# An antibody Fv against an actinomycete carrier domain

An arginine stands out at this site on the target, a carrier domain-containing protein from Actinomycetes. In the starting antibody Fv it faced acidic heavy-chain residues, while aromatic side chains from both chains covered a nearby hydrophobic patch.

Target sequence: MHTWDQRFESLLRAVLHDLPDDQQLTADLDTRAAGLTSLAAVDLLLNIEAAYGISIPEDLLKFESFRTPGALWSLVSLVVDRAADTDIANR

Starting Fv: VH: EVQLVESGGGLVQPGGSLRLSCAASGYTSSIYDINWVRQAPGKGLEWVGDILWSSGTTNYNQNFKDRFTISRDKSKNTAYLQMNSLRAEDTAVYYCARESDDFGFGPAIAYWGQGTLVTVSS VL: DIQMTQSPSSLSASVGDRVTITCRASESVTYSRFSFLNWFQQKPGKAPKLLIYSASKLQSGVPSRFSGSGSGTDFTLTISSLQPEDFATYYCHQDMSTVPAFGQGTKVEIK

Folding the sequences together gives this model.
């Protein structure tokens, strides 16, 4: 059981080339062991930014953020929440 | 602090074998990939290969893949470089190096050991 | 495989000089806003030390006189005011491909 939506699931699976289609994408899965490369991580980032309408600051692009699906979803959620808070502050 | 200590270097005859060790310490969880890099006397740096710590998957510079094998023992927090069919041109200082804490967006080689010398000579 | 070529192979400079070292990749090592290009410093008898990663980002503990720039295939390391401890050999390095590679090195010597 995990808390992310189906779009996140699809984006992540598209870059985890060593993850079998019938294996569950768990929150603690090691993404590098599942085939995530540095170039693929950049692709994933750009596709997430487009899908969620966000821009992830470079200082948040850390090993722990991309190490597992759970950590990556937490980062996406944090940036989405920051965008909402910034809109409130700018009123 | 991150520390990497190479060992197992020494004098070996052509055609011989040698196993190098890279003992890692200074962090609470060893999940970081390890690279091997060598430097022949008076020459530049040459990447030998790596091991993805979690899976044990290895990648090699094609010049070495038939003769060198990289492995690790998670319980000892140690990576190994098995070198077979050694030649005089394999004489070099061999370094192990750990990836950055910023996986995917930081360098694959960030922290270095001090190196161990391998000399292949009759 | 992506090959790296540095220029010059060596240079002589004085303390206080501005030093520029270039690195050219045989294929782009930049994807979107990300460059997979790093710089290392090595002193005789010592292991290399990371200076710059992602073309322009300064590693923790590295003095601000070091800077990196460039994108695509052409990259530059600059030392704005050379200090006595900066006489060393400098290597560029790409880690975009599964077979990363170093440049041949640039030796910076006392004039």
């Amino acid at each position: 059981m995990h808390t992310w939506d189906q779009r996140f699931e699809s984006l992540l699976r598209a870059v985890l080339h060593d993850l079998p289609d019938d294996q569950q994408l768990t929150a603690d899965l090691d993404t590098r062991a599942a085939g995530l490369t540095s170039l693929a991580a950049v692709d994933l980032l750009l596709n997430i930014e487009a899908a969620y309408g966000i821009s992830i600051p470079e200082d948040l692009l850390k090993f722990e953020s991309f190490r597992t699906p759970g950590a990556l979803w937490s980062l996406v959620s944090l940036v989405v929440d920051r965008a909402a808070d910034t809109d409130i502050a700018n009123r | 602090e991150v520390q990497l200590v190479e060992s197992g270097g020494g004098l070996v005859q052509p055609g011989g074998s040698l196993r190098l060790s890279c003992a890692a310490s200074g962090y609470t969880s060893s999940i970081y990939d390890i690279n091997w890099v060598r430097q022949a006397p008076g020459k530049g740096l040459e990447w030998v290969g790596d091991i993805l710590w979690s899976s044990g998957t290895t990648n090699y510079n094609q010049n070495f893949k038939d003769r060198f094998t990289i492995s690790r023992d998670k319980s000892k927090n140690t990576a190994y470089l098995q070198m077979n069919s050694l030649r005089a041109e394999d004489t070099a200082v061999y370094y192990c190096a750990r990836e950055s804490d910023d996986f995917g967006f930081g360098p694959a080689i960030a922290y270095w050991g001090q190196g161990t010398l391998v000399t292949v000579s009759s | 495989d992506i090959q790296m070529t540095q220029s010059p192979s060596s240079l002589s400079a004085s303390v206080g000089d501005r030093v520029t070292i270039t690195c050219r990749a045989s294929e782009s090592v930049t994807y979107s806003r990300f460059s997979f290009l790093n710089w290392f410093q090595q002193k005789p008898g010592k292991a290399p030390k990371l200076l710059i990663y992602s073309a322009s980002k300064l590693q923790s503990g590295v003095p601000s006189r070091f800077s990196g720039s460039g994108s695509g295939t052409d990259f530059t390391l600059t030392i704005s005011s050379l200090q006595p401890e900066d006489f060393a050999t400098y290597y560029c390095h790409q880690d975009m491909s599964t077979v990363p590679a170093f440049g041949q090195g640039t030796k910076v010597e006392i004039k």

All structures here were predicted by computer, and each outcome was calculated from the modelled interface rather than measured. Numbering runs sequentially along each chain, not by an antibody scheme.

## 1. Light-chain F34G

F34G, in CDR-L1, was strongly disfavored relative to the starting design. Light-chain Phe34 had rested on the target's Val42, Leu45 and Leu61, and with glycine there the complex could not be modelled with confidence. The ring probably helped seat the loop on this hydrophobic patch.

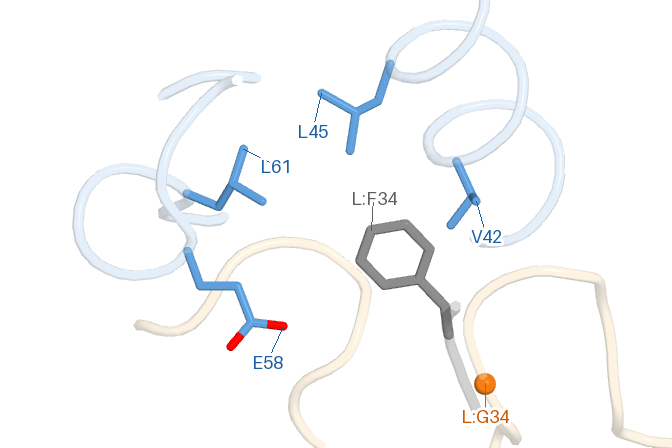
Light-chain F34G beside target Val42, Leu45, Glu58 and Leu61, with the old side chain gray, the new one orange and the target's residues blue. Only one of the repeated predictions is pictured each time, with dashes for its possible hydrogen bonds; a bond that most other predictions lack is treated as absent in the text.

## 2. Heavy-chain D33E

The predicted effect of D33E, in CDR-H1, was negative. Glutamate kept the salt bridge to target Arg32 but lost aspartate's packing against it. The pose shifted, and heavy-chain Ile31 left the target's Phe63 and Arg67. The charge still matched, so the extra length was the likely problem.

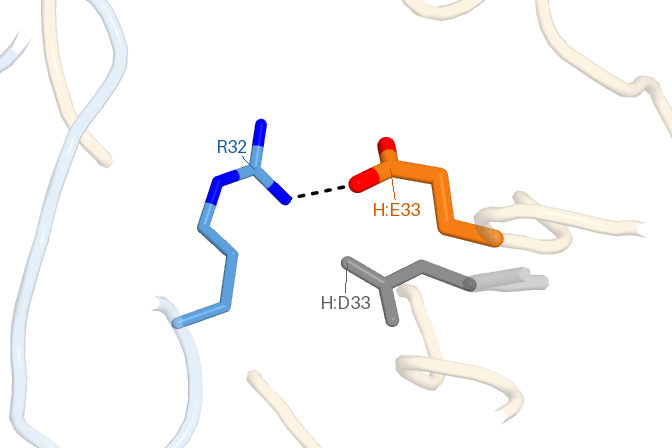
Heavy-chain D33E with target Arg32.

## 3. Light-chain Y31R

With Y31R in CDR-L1, the Fv was predicted to bind more tightly. Tyrosine had lain against target Leu39, Val42 and Asp43, hydrogen-bonding to the aspartate. Arginine packed on Asp43 and Leu46 and turned that bond into a salt bridge, which may explain the gain, although contacts elsewhere changed too. This became the best design so far.

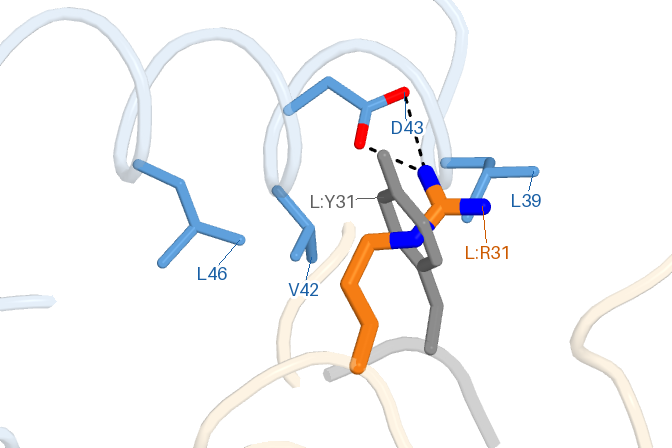
Light-chain Y31R among target Leu39, Val42, Asp43 and Leu46.

## 4. Heavy-chain S55R

S55R, in CDR-H2, left predicted binding about the same. Serine had only brushed target Asp18, whereas arginine formed a salt bridge with it and packed on Ala33. Light-chain Arg33, however, lost a hydrogen bond to the target's Ile56 backbone. A new ion pair evidently did not guarantee a gain, and the swap was dropped.

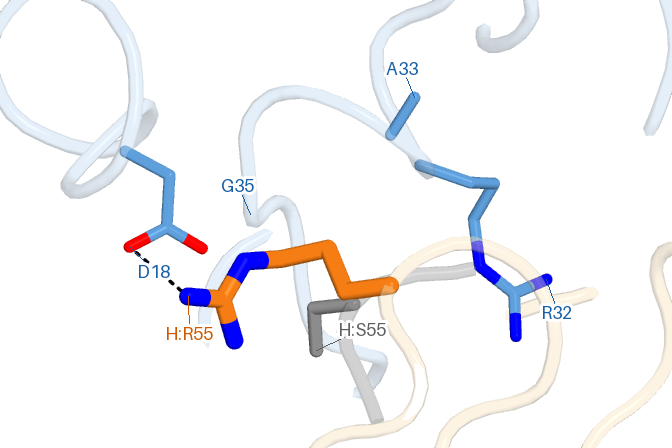
Heavy-chain S55R near target Asp18, Arg32, Ala33 and Gly35.

## 5. Light-chain R33D

R33D, in CDR-L1, had a large negative predicted effect. Light-chain Arg33 had formed a salt bridge with target Glu49 and a hydrogen bond to the Ile56 backbone, while aspartate made no lasting contact. The shorter, acidic side chain could replace neither interaction and was probably repelled by the nearby glutamates.

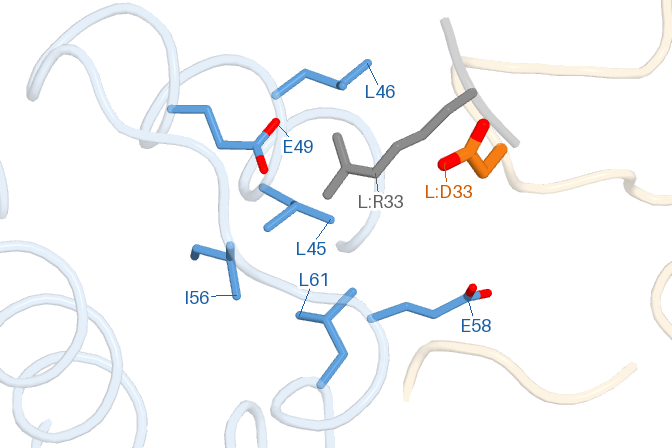
Light-chain R33D with target Leu45, Leu46, Glu49, Ile56, Glu58 and Leu61.

## 6. Heavy-chain D101N

The calculation was essentially indifferent to D101N, in CDR-H3. Asparagine packed on target Phe63, which aspartate had hardly reached, but heavy-chain Ile31 lost its own contact with that ring. The negative charge seemed unimportant here, and the swap was not kept.

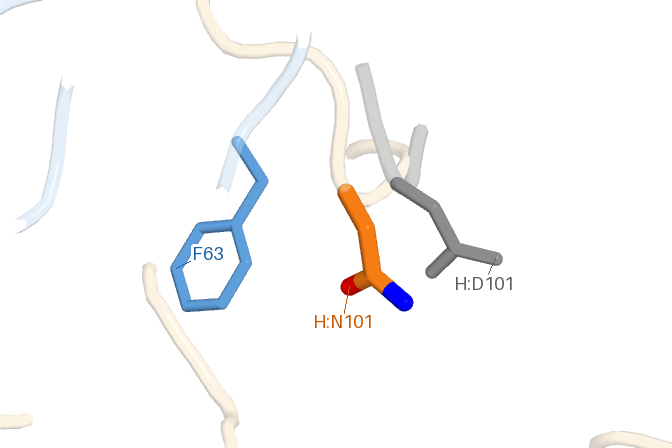
Heavy-chain D101N next to target Phe63.

## 7. Light-chain R31L

R31L, in CDR-L1, was predicted to bind more weakly than the best design so far. Leucine retained arginine's contact with target Leu46 but lost both the packing and the salt bridge at Asp43. Tyrosine and arginine could each donate a hydrogen bond to that carboxylate, which suggested that this position benefited from a polar tip.

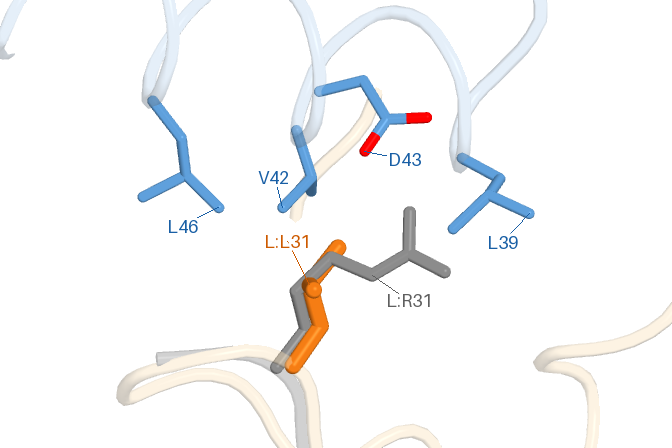
Light-chain R31L among target Leu39, Val42, Asp43 and Leu46.

## 8. Heavy-chain L52I/F105L

The calculation disfavored L52I/F105L, in CDR-H2 and CDR-H3. Heavy-chain Leu52 had grazed target Thr37, and isoleucine found no steady partner. Heavy-chain Phe105 had covered the target's Val42, Leu45, Leu61 and Phe66, whereas leucine reached only Leu61 and Phe66. Thinner hydrophobic coverage was a plausible cause, but neither swap was tested alone.

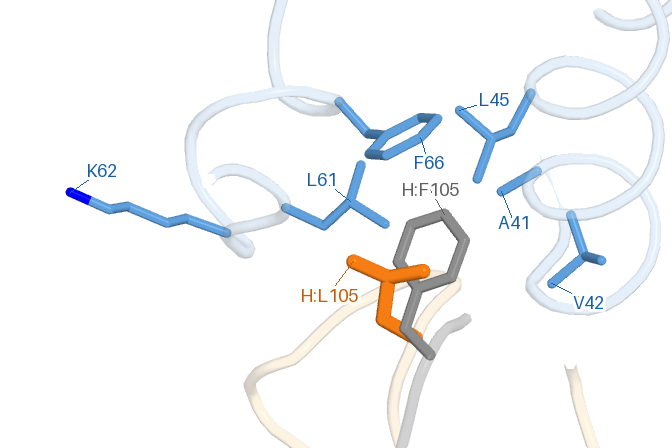
Heavy-chain F105L with target Ala41, Val42, Leu45, Leu61, Lys62 and Phe66.

## 9. Heavy-chain G104D

For G104D, in CDR-H3, the predicted effect was negative. Glycine had sat just within reach of target Ser38 and Val42. Aspartate lay against Phe63 instead, and heavy-chain Asp33 lost its salt bridge to target Arg32. A charged side chain may have fitted poorly in this largely hydrophobic stretch of the interface.

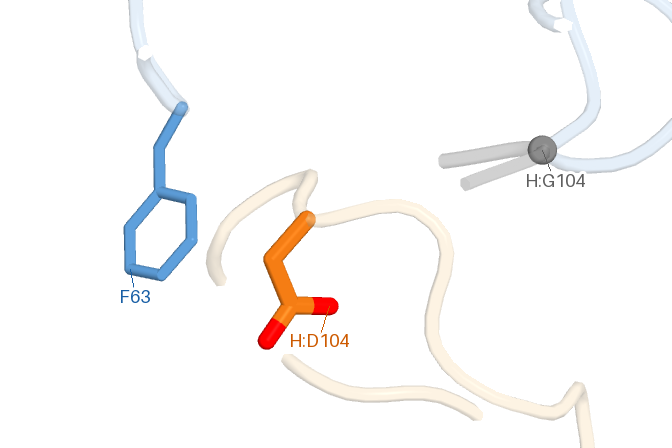
Heavy-chain G104D near target Phe63, with the old binder laid onto the new pose.

## 10. Heavy-chain P107H / light-chain R31Y

Together, P107H in CDR-H3 and R31Y in CDR-L1 had a positive predicted effect. Histidine packed on target Arg32, where proline had made no steady contact. The restored tyrosine traded arginine's salt bridge for a hydrogen bond to target Asp43 and again covered Leu39 and Val42. The pose shifted, bringing heavy-chain Ile31 against the target's Glu64 and Arg67.

Arginine had earlier outperformed tyrosine at this light-chain position, so the gain may have come from histidine or from the combination, but P107H was never tested alone. Both swaps were carried forward.

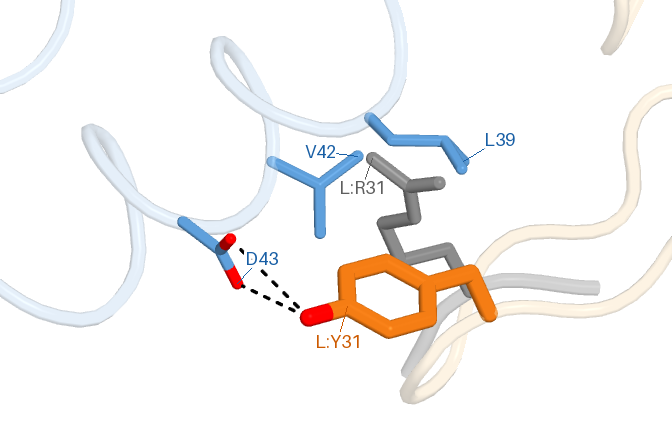
Light-chain R31Y with target Leu39, Val42 and Asp43, the old binder laid onto the new pose.

## 11. Heavy-chain L52F / light-chain D95Q

Combining L52F in CDR-H2 with D95Q in CDR-L3 gave a design predicted to bind much more weakly. Heavy-chain Leu52 had packed on target Arg32 and Ala33, but phenylalanine met Asp30 and Arg67 instead. Light-chain Gln95 made a backbone hydrogen bond with target Ser38, which aspartate had scarcely touched, while heavy-chain Ile31 lost its backbone bond with target Arg67. The bulkier ring may have displaced the heavy-chain loops, though the two swaps could not be separated.

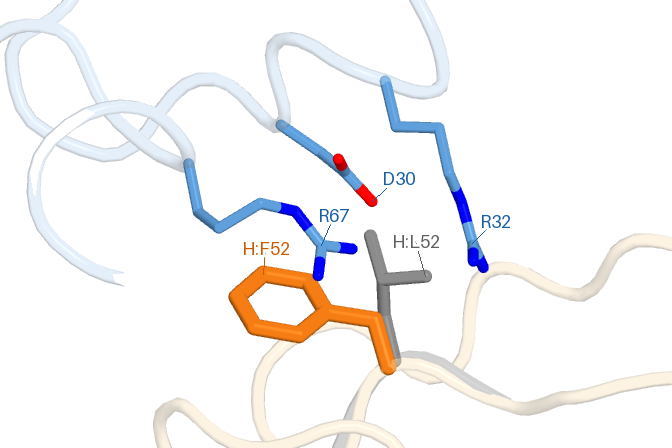
Heavy-chain L52F with target Asp30, Arg32 and Arg67, the old binder laid onto the new pose.

## 12. Light-chain S32A

S32A, in CDR-L1, was favored by the calculation and became the best design so far. Serine and alanine both only skimmed target Val42 and Leu46, so the local contacts did not explain the gain. Losing a hydroxyl may have suited these nonpolar neighbours. Farther away, heavy-chain Glu99 gained a salt bridge to target Arg67 as heavy-chain Asp33 lost one, and heavy-chain Phe103 reached target Leu61.

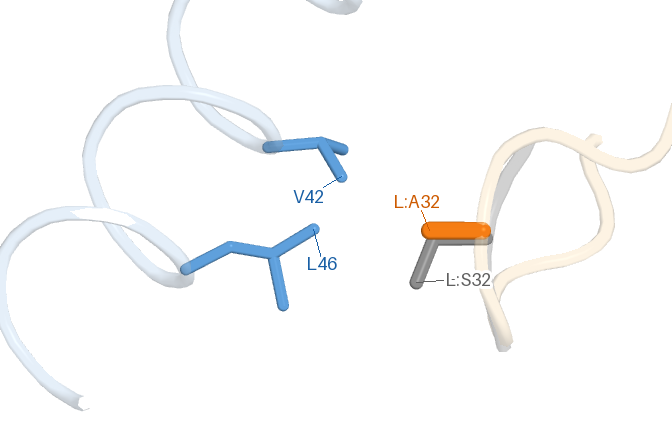
Light-chain S32A beside target Val42 and Leu46.

## 13. Heavy-chain Y32R

Y32R, in CDR-H1, was predicted to weaken binding greatly. Like tyrosine, arginine packed on target Phe63, and it added a salt bridge to Glu64. But the Glu99 salt bridge and Phe103 contact gained in design 12 disappeared, and heavy-chain Ile31 left Phe63. The aromatic ring may have supported the surrounding loops in a way that a flexible, charged side chain could not.

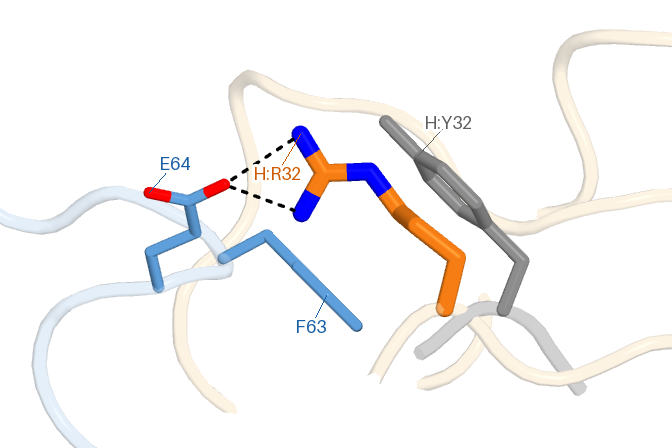
Heavy-chain Y32R with target Phe63 and Glu64.

## 14. Heavy-chain S100P

The predicted effect of S100P, in CDR-H3, was strongly negative. Neither serine nor proline did more than graze target Phe63, yet heavy-chain Ile31 and Tyr32 both lost their packing on it. Proline restricts the backbone and lacks an amide hydrogen, so it may have reshaped CDR-H3 and disturbed the adjacent loop.

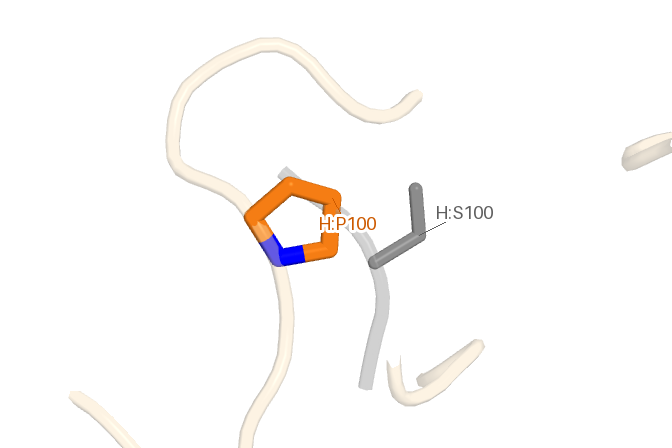
Heavy-chain S100P, with no target residue close enough to be drawn.

## 15. Heavy-chain S100G/F105G

S100G/F105G, both in CDR-H3, was predicted to bind more weakly. Heavy-chain position 100 stayed in marginal contact with target Phe63. Heavy-chain Phe105 had packed on the target's Ala41, Val42, Leu45 and Phe66 and made a backbone hydrogen bond with Ser38, whereas glycine only brushed Ser38 and Val42. Losing the ring was the likelier cause, in line with design 8, but added loop flexibility could also have contributed.

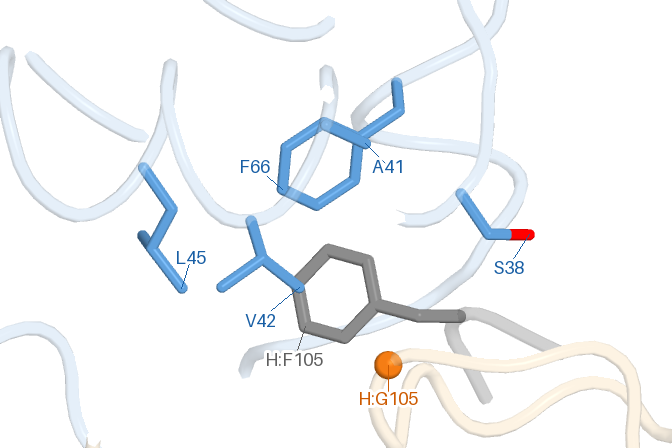
Heavy-chain F105G with target Ser38, Ala41, Val42, Leu45 and Phe66.

## The final design

Design 12 was the best overall. It had a confidently modelled interface and was predicted to bind much more tightly than the start. It differed only by heavy-chain P107H and light-chain S32A, since light-chain position 31 had returned to tyrosine.

Final Fv: VH: EVQLVESGGGLVQPGGSLRLSCAASGYTSSIYDINWVRQAPGKGLEWVGDILWSSGTTNYNQNFKDRFTISRDKSKNTAYLQMNSLRAEDTAVYYCARESDDFGFGHAIAYWGQGTLVTVSS VL: DIQMTQSPSSLSASVGDRVTITCRASESVTYARFSFLNWFQQKPGKAPKLLIYSASKLQSGVPSRFSGSGSGTDFTLTISSLQPEDFATYYCHQDMSTVPAFGQGTKVEIK

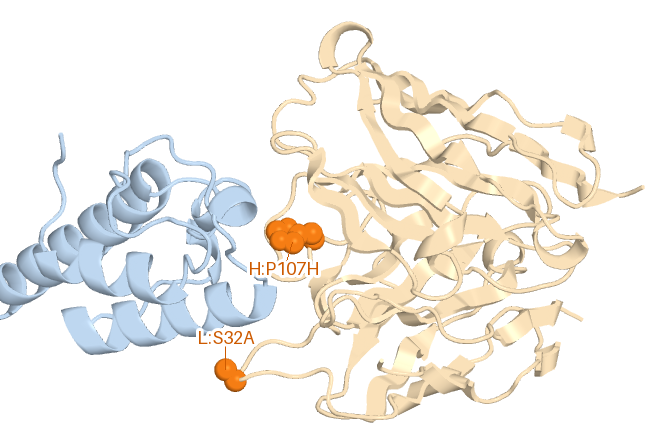
The whole final complex, with the target pale blue, the binder pale orange and the side chains that differ from the start as orange spheres.

## What this target wants from a binder

The predictions favored aromatic cover for the target's hydrophobic surface around Val42, Leu45, Leu61, Phe63 and Phe66. Light-chain Phe34 and heavy-chain Tyr32, Phe103 and Phe105 supplied it, although Phe103 was never varied and Phe105 only alongside other swaps.

Around that surface, they favored matched polar partners. Target Arg32 and Arg67 were met by heavy-chain Asp33, Glu99 and His107, with aspartate preferred over glutamate at position 33. Target Glu49 suited light-chain Arg33, and target Asp43 suited a hydrogen-bond donor, tyrosine or arginine, at light-chain position 31. Alanine was preferred over serine at light-chain position 32.

The calculation disfavored shrinking the interface aromatics, reversing the charge facing Glu49, and placing proline at heavy-chain position 100 or aspartate at 104. New salt bridges to target Asp18 or Glu64 brought no predicted benefit, and each came with contacts lost elsewhere.